# A nanobody interface on a universal stress protein

A phenylalanine, set among the charged side chains of a helix, is the most distinctive residue of the surface examined here. The target was a universal stress protein from an uncultured delta proteobacterium, and the binder was a nanobody. All structures were predicted, and the effect of each change was inferred from how favorable the modelled interface appeared, without any measurement.

Target sequence: MKPIKKIICPVDVYDFQPEAAEYALTLANALEAKILVVYVLEPVPPRYIEGYAFRIEAEEKKMLQNAETKMAEVMSHFCSICQDKGEVVVGYAADKILEIAKDRDGDIIVMASHCRSLVCRAVHGSVTNQVLANSNIPVLVVYPEEK

Starting nanobody: QVQLQESGGGLVMTGGSLRLSCAVSGRTFSNYIIAWFRQAPGKEREFVSGMLWSVGRTYSADSVKDRFTISRDKTKNTVYLQMNSLKPEDTAVYYCAAINLLDGDNVPDPSQYAYWGQGTQVTVSS

Co-folded model of the target and the binder:
Amino acid sequence: MKPIKKIICPVDVYDFQPEAAEYALTLANALEAKILVVYVLEPVPPRYIEGYAFRIEAEEKKMLQNAETKMAEVMSHFCSICQDKGEVVVGYAADKILEIAKDRDGDIIVMASHCRSLVCRAVHGSVTNQVLANSNIPVLVVYPEEK
Amino acid sequence: QVQLQESGGGLVMTGGSLRLSCAVSGRTFSNYIIAWFRQAPGKEREFVSGMLWSVGRTYSADSVKDRFTISRDKTKNTVYLQMNSLKPEDTAVYYCAAINLLDGDNVPDPSQYAYWGQGTQVTVSS
């Protein structure tokens, strides 16, 4: 059994549910592990417009800047003991979470799910379900209380 | 810090093909555009082709878009430039360069790119 030294904690900075991050912090403190908090920002679909062919889309840059600001808010509110700032990465959520876990030598993924019922899971293709289906490392799913 | 290493340059006959490689290493480069530029003797660096690493979206100069193809191998952290139907005017030093999405707004502008490789020579003979 490998020691747990790096925890990958995906969050939604626009609908932040602290319970998964709190479990990740509890584990990190107990295990002397590091946490990488990550938000995956989905890209704007490619478009070709005369004069825009070689420009970085202003919309994507603005979305990335805003997500970085939101991540900083999440980290400042939550992170009296985190040494690293969170990371915003452009990509498709489940695929990118799994890629980051591999590329950063993650030992466990700690993430939230709002789908408690089988009906919710069957109707909504969730990022959490895709991560669970395809992860080669342990996944800890935290189910926040309904609001 | 992003680090870039080109390889695959050489001498090729007109009409031939060559594939350049750019190995990318260092810190996180997911939100980066990785691009190829070239510089012929006595000329300025010019944009050839680029790719947003995280999702594979591509950009190509009109002069090469039907002959050159940019691709990547995520397992090797490598960007490739496949060059087909080579002409003597393609002779140049080819550079790999990188820019973070947040730091630039014009993919072909070499002055916006923060990280550069050392270059690899491509020579196309008659």

Residues are numbered sequentially along each chain, without an antibody numbering scheme. Each candidate was made by changing the best nanobody so far, called the template, and was compared with it.

## The CDR2 and CDR3 loops

Once valine 55 to isoleucine in CDR2 was combined with glycine 104 to leucine and serine 111 to lysine in CDR3, the predicted interaction was greatly strengthened. The starting nanobody could not be placed reliably on the target. Now Ile55 lay against target Pro43 and Val90, while Leu104 met target Ile56 and hydrogen-bonded through its backbone to target Lys61. Lys111 found no lasting partner. Added hydrophobic surface plausibly helped, although no single change could be credited. This candidate became the template.

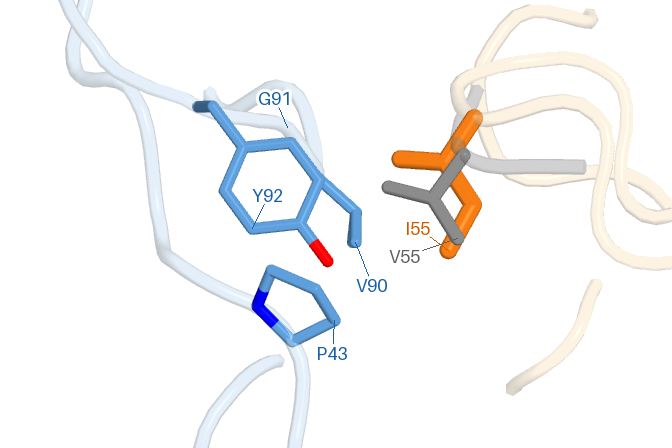
Valine 55 to isoleucine beside target Pro43, Val90, Gly91 and Tyr92, with the old side chain gray, the new one orange and target residues blue. These views use one predicted model apiece and draw its polar contacts as dashes; the text counts only contacts that most of the models share.

Changing aspartate 105 to glutamate in CDR3 pushed predicted binding upward. Glutamate kept the salt bridge to target Lys61 but gave up a backbone hydrogen bond with target Ile56. Elsewhere, binder Tyr59 gained a hydrogen bond to target Glu57, and binder Leu101 shifted from target Ile56 to Leu64. The longer acid may have let the loop settle while retaining its charge pair, and it was carried forward.

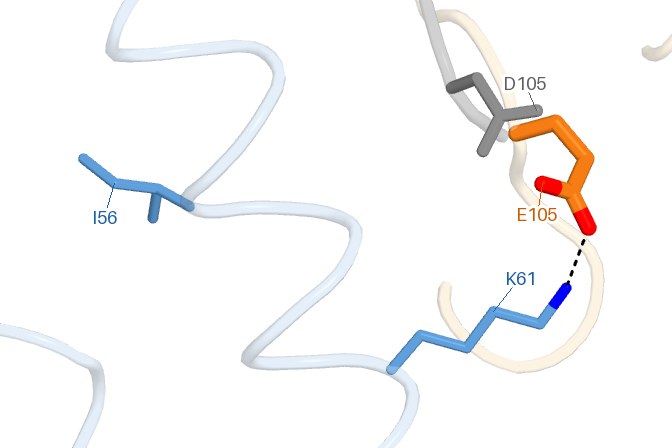
Aspartate 105 to glutamate, with target Ile56 and Lys61.

If asparagine 31 to aspartate (CDR1), tyrosine 59 to phenylalanine (CDR2) and leucine 101 to isoleucine (CDR3) were adopted together, the prediction was that binding would be severely compromised. No dependable pose remained. Asn31 had hydrogen-bonded to the backbone of target Val88 and Val90, Tyr59 had bonded to target Glu57, and Leu101 had rested on target Leu64. Aspartate and phenylalanine both lack the original side-chain hydrogen-bond donors, a possible cause that this combination could not isolate.

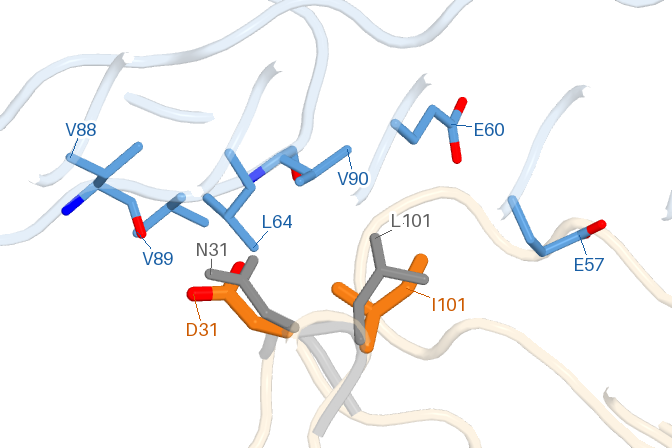
Asparagine 31 to aspartate and leucine 101 to isoleucine, laid onto the template's pose near target Glu57, Glu60, Leu64 and Val88 to Val90.

As long as leucine 52 to proline and isoleucine 55 to threonine were both included in CDR2, the binder was expected to fall far short of the template. It could no longer be placed with confidence. Leu52 had only grazed target Glu60 and Val90, whereas Ile55 had sat against target Pro43 and Val90. Proline may have distorted the loop, or threonine may have been too polar for that patch.

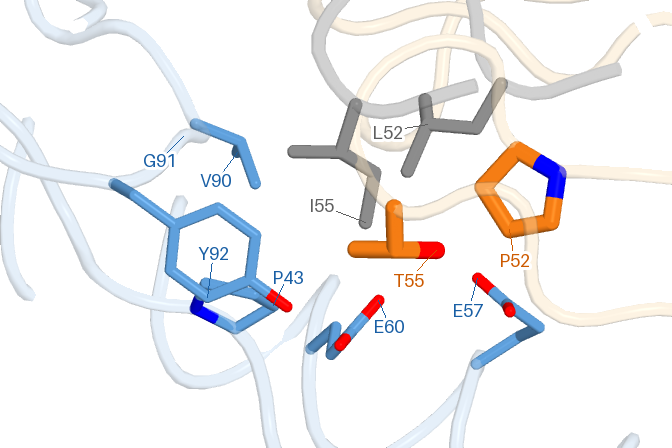
Leucine 52 to proline and isoleucine 55 to threonine, with target Pro43, Glu57, Glu60, Val90 and Tyr92.

The sequence containing glutamate 105 to tyrosine in CDR3 was predicted to bind much more loosely. The salt bridge to target Lys61 gave way to glancing contacts with target Arg55, Ile56 and Lys61, and binder Val107 left target Glu57. An uncharged ring apparently could not replace the charge pair.

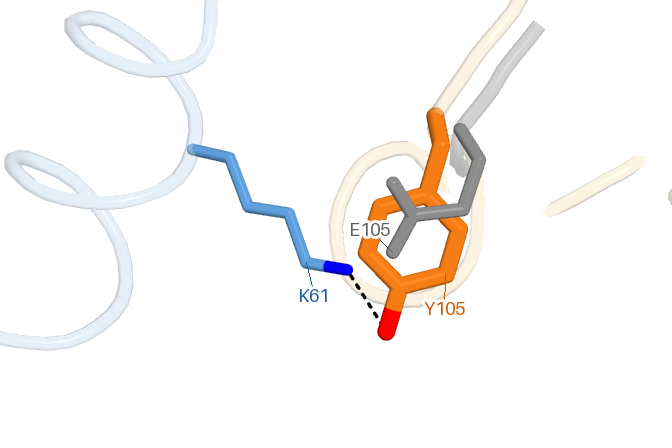
Glutamate 105 to tyrosine beside target Lys61.

## CDR1 and the helical face

Once serine 30 was changed to aspartate in CDR1, the modelled interaction was strengthened. Serine had just brushed target Val89. Aspartate packed against it and formed a salt bridge with target Lys96, which seemingly outweighed the nearby negative charge of target Glu99. This candidate became the template.

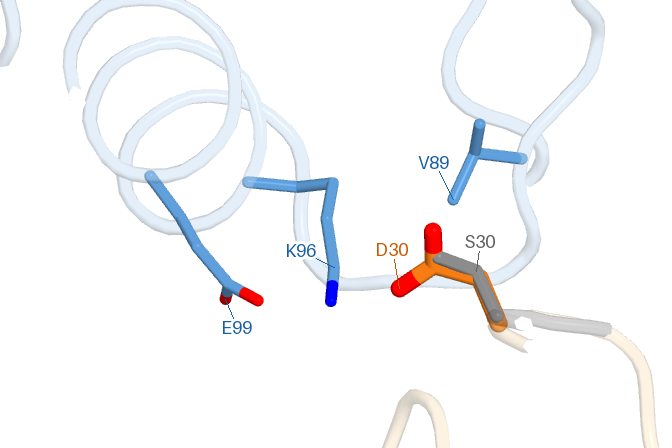
Serine 30 to aspartate, with target Val89, Lys96 and Glu99.

Changing asparagine 106 to tyrosine in CDR3 pushed predicted binding downward. Asparagine had made no persistent contact, and the new ring lay against target Phe54 and Arg55. However, binder Ile55 lost its contact with target Tyr92, and binder Val107 lost target Glu57. Accommodating the ring may have cost more than its packing returned.

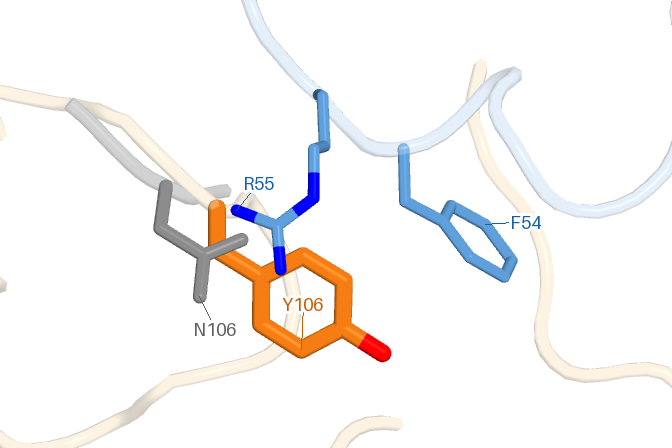
Asparagine 106 to tyrosine, with target Phe54 and Arg55.

If leucine 102 to isoleucine and aspartate 103 to serine were both made in CDR3, binding would probably be badly compromised, according to the prediction. Leu102 had covered target Leu64 and Gln65. Isoleucine kept Gln65 and gained a backbone hydrogen bond to target Lys61, but lost Leu64. Asp103 had lightly touched Lys61, whereas serine had no regular partner. Lost hydrophobic packing and lost negative charge could each have contributed.

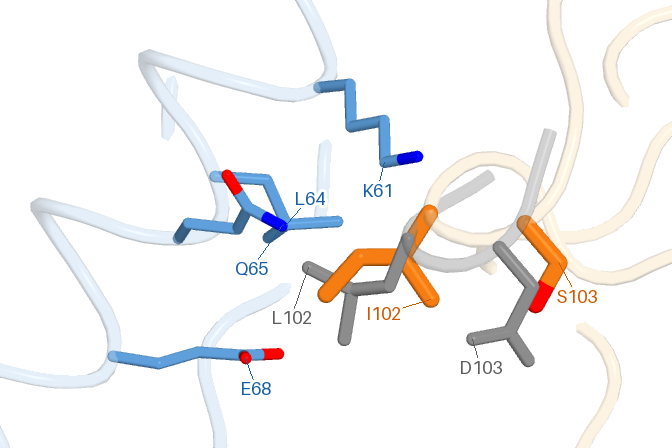
Leucine 102 to isoleucine and aspartate 103 to serine, with target Lys61, Leu64, Gln65 and Glu68.

With tyrosine 59 to valine included in CDR2, the binder was expected to underperform the template. Valine packed against target Ala53 and Phe54 but gave up tyrosine's hydrogen bond and packing with target Glu57. Binder Leu101 gained contacts along the helix, yet these apparently did not make up for losing a polar partner for the glutamate.

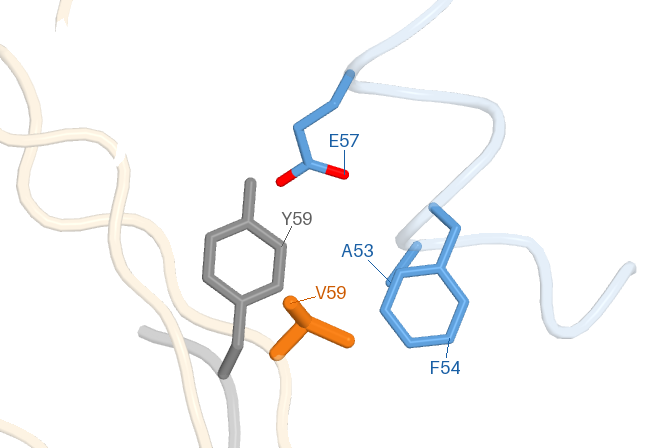
Tyrosine 59 to valine, with target Ala53, Phe54 and Glu57.

## The target strand and adjoining helices

The sequence containing serine 54 to leucine and arginine 57 to lysine in CDR2, together with leucine 101 to phenylalanine in CDR3, bound far more loosely in the prediction. It had no trustworthy pose. Ser54 had hydrogen-bonded to the backbone of target Val90 and, through its own backbone, to target Lys96. Arg57 had formed a salt bridge with target Glu60, and Leu101 had skimmed the target around Leu64. Any of these changes could have been responsible.

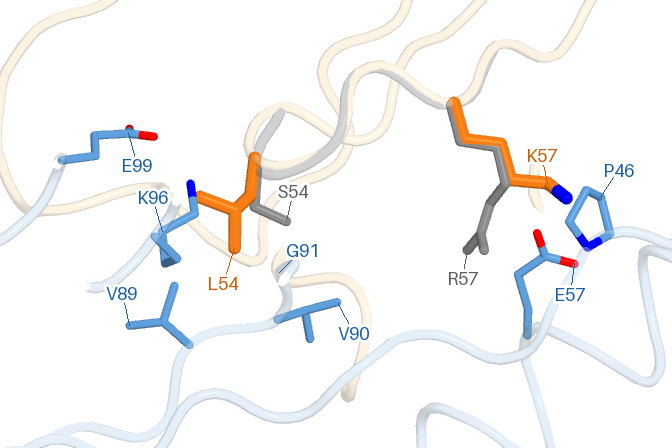
Serine 54 to leucine and arginine 57 to lysine, laid onto the template's pose near target Glu57, Val90, Lys96 and Glu99.

Once serine 54 to aspartate in CDR2 was paired with leucine 104 to isoleucine in CDR3, the computed interaction was severely undermined. Again no reliable pose emerged. Aspartate could not donate serine's hydrogen bond to the backbone of target Val90, and isoleucine, which branches closer to the main chain, may have disturbed the packing of Leu104 against target Glu57. The two effects could not be separated.

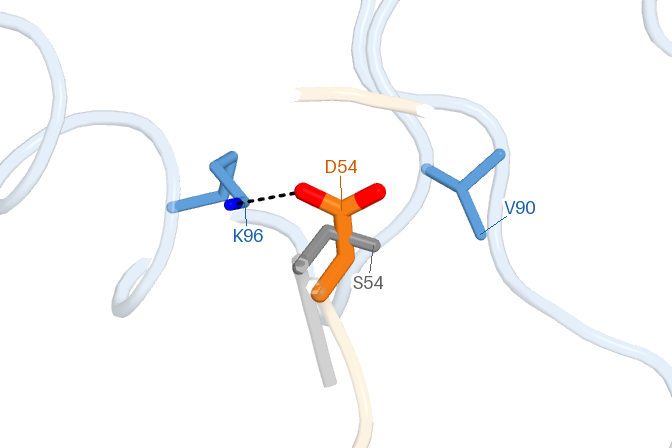
Serine 54 to aspartate, with target Val90 and Lys96.

Changing serine 54 to arginine alone in CDR2 pushed predicted binding sharply downward. The model no longer settled on a pose. Serine's hydrogen bonds to target Val90 and Lys96 suggested a close approach to the target, with little room for a long side chain.

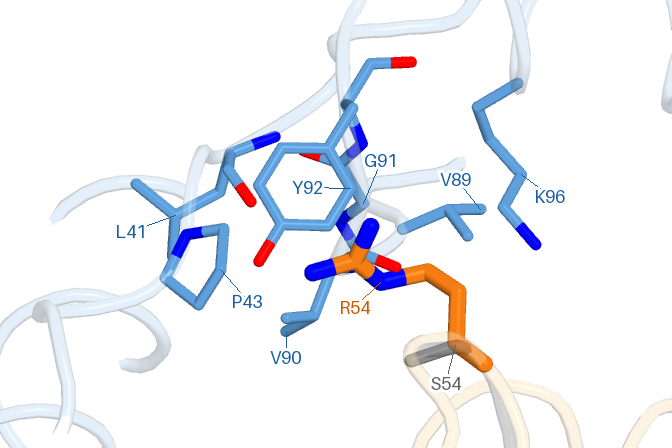
Serine 54 to arginine, laid onto the template's pose near target Pro43, Val90, Tyr92 and Lys96.

If leucine 102 to histidine were made in CDR3, predicted binding would be heavily compromised. Histidine stayed against target Gln65 and added hydrogen bonds to target Gln65 and Glu68, but lost leucine's contact with target Leu64. Exposed hydrogen bonds, which compete with water, were probably a poor exchange for hydrophobic packing.

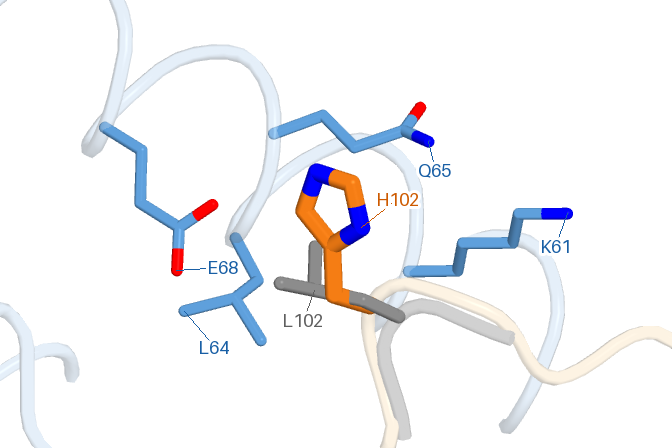
Leucine 102 to histidine, with target Lys61, Leu64, Gln65 and Glu68.

As long as tyrosine 59 to arginine in CDR2 and asparagine 100 to serine in CDR3 were included, the binder was predicted to outbind the template. Arginine replaced tyrosine's hydrogen bond to target Glu57 with a salt bridge and also lay against target Phe54. Binder Leu101 gained packing with target Glu57 and Glu60. Position 100 made no consistent contact before or after, so arginine was the likelier contributor, although it was not tested alone. Both changes entered the template.

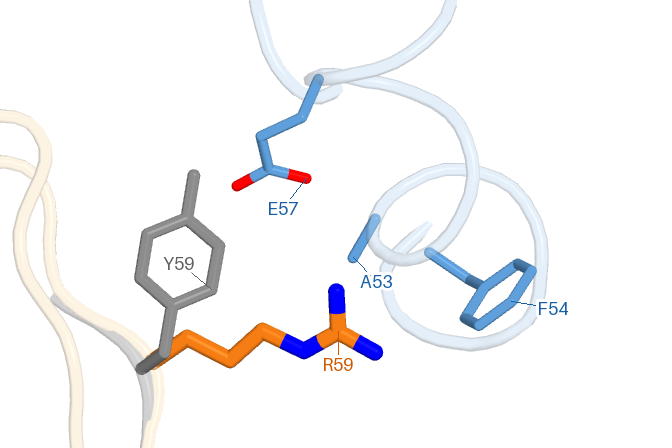
Tyrosine 59 to arginine, with target Ala53, Phe54 and Glu57.

The sequence containing leucine 101 to phenylalanine as its only change was predicted to bind much less tightly. This CDR3 position kept its contacts with target Glu57 and Glu60 but lost Leu64. Binder Arg57, Leu104 and Val107 also disengaged from target Glu57, suggesting that the rigid ring displaced its neighbors.

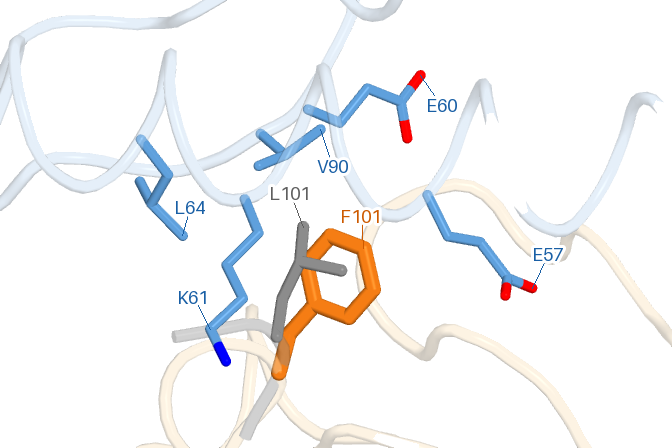
Leucine 101 to phenylalanine, with target Glu57, Glu60, Lys61, Leu64 and Val90.

Once leucine 102 alone was changed to isoleucine in CDR3, the modelled interaction was undermined. Both side chains packed against target Leu64 and Gln65, and binder Asp30 even regained its salt bridge to target Lys96. The contacts did not explain the decline.

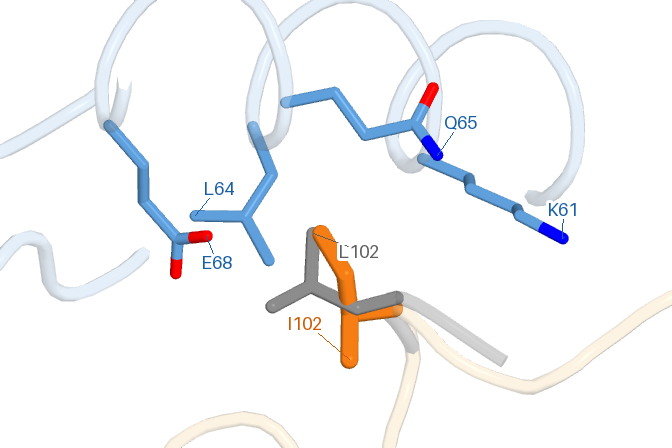
Leucine 102 to isoleucine, with target Lys61, Leu64, Gln65 and Glu68.

Changing serine 54 to leucine by itself in CDR2 pushed predicted binding steeply downward. No credible pose survived the loss of the hydroxyl that had bonded to the backbone of target Val90. As with arginine and aspartate, the result was consistent with a tight site suited to a small hydrogen-bond donor.

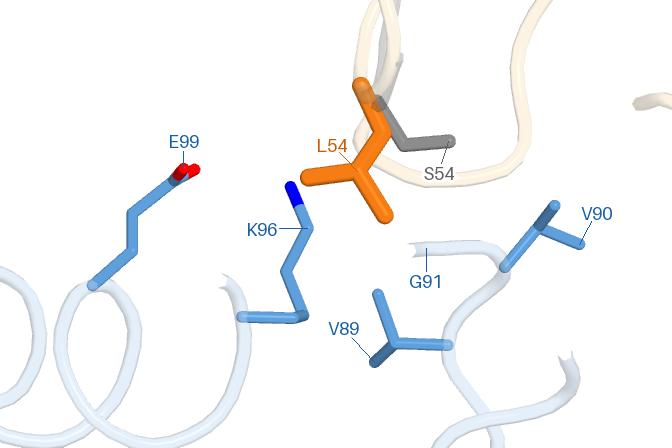
Serine 54 to leucine, laid onto the template's pose near target Val89, Val90, Lys96 and Glu99.

## The interface as a whole

The best design was the candidate that introduced Arg59 and Ser100, which also inherited Asp30, Ile55, Leu104, Glu105 and Lys111. Its interface was modelled with confidence, and its predicted binding far exceeded that of the starting nanobody.

Final nanobody: QVQLQESGGGLVMTGGSLRLSCAVSGRTFDNYIIAWFRQAPGKEREFVSGMLWSIGRTRSADSVKDRFTISRDKTKNTVYLQMNSLKPEDTAVYYCAAISLLDLENVPDPKQYAYWGQGTQVTVSS

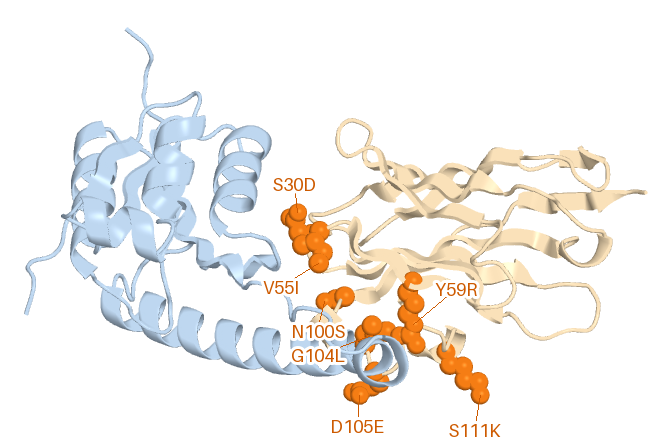
The final complex, with the target pale blue, the binder pale orange and the side chains that differ from the start shown as orange spheres.

Around target Val88 to Val90, the predictions favored hydrogen bonds to the backbone from binder Asn31 and Ser54, with hydrophobic Ile55 covering target Pro43 and Val90. An acid was preferred at binder position 30, where it paired with target Lys96 in some models and target Arg104 in the final one. Framework Lys74 of the binder complemented target Glu99.

Along the helix, the predictions favored matching charges: binder Arg57 and Arg59 against target Glu57, with Arg57 also reaching Glu60, and binder Glu105 against target Lys61. Between them, leucines at binder positions 101, 102 and 104 supplied packing, the first two on target Leu64.

The predictions disfavored larger or charged replacements for binder Ser54, aromatic rings at 101, 102, 105 and 106, isoleucine at 102 and valine at 59. New contacts, even with the prominent target Phe54, tended not to pay when they came at the expense of those with target Glu57, Lys61 or Leu64.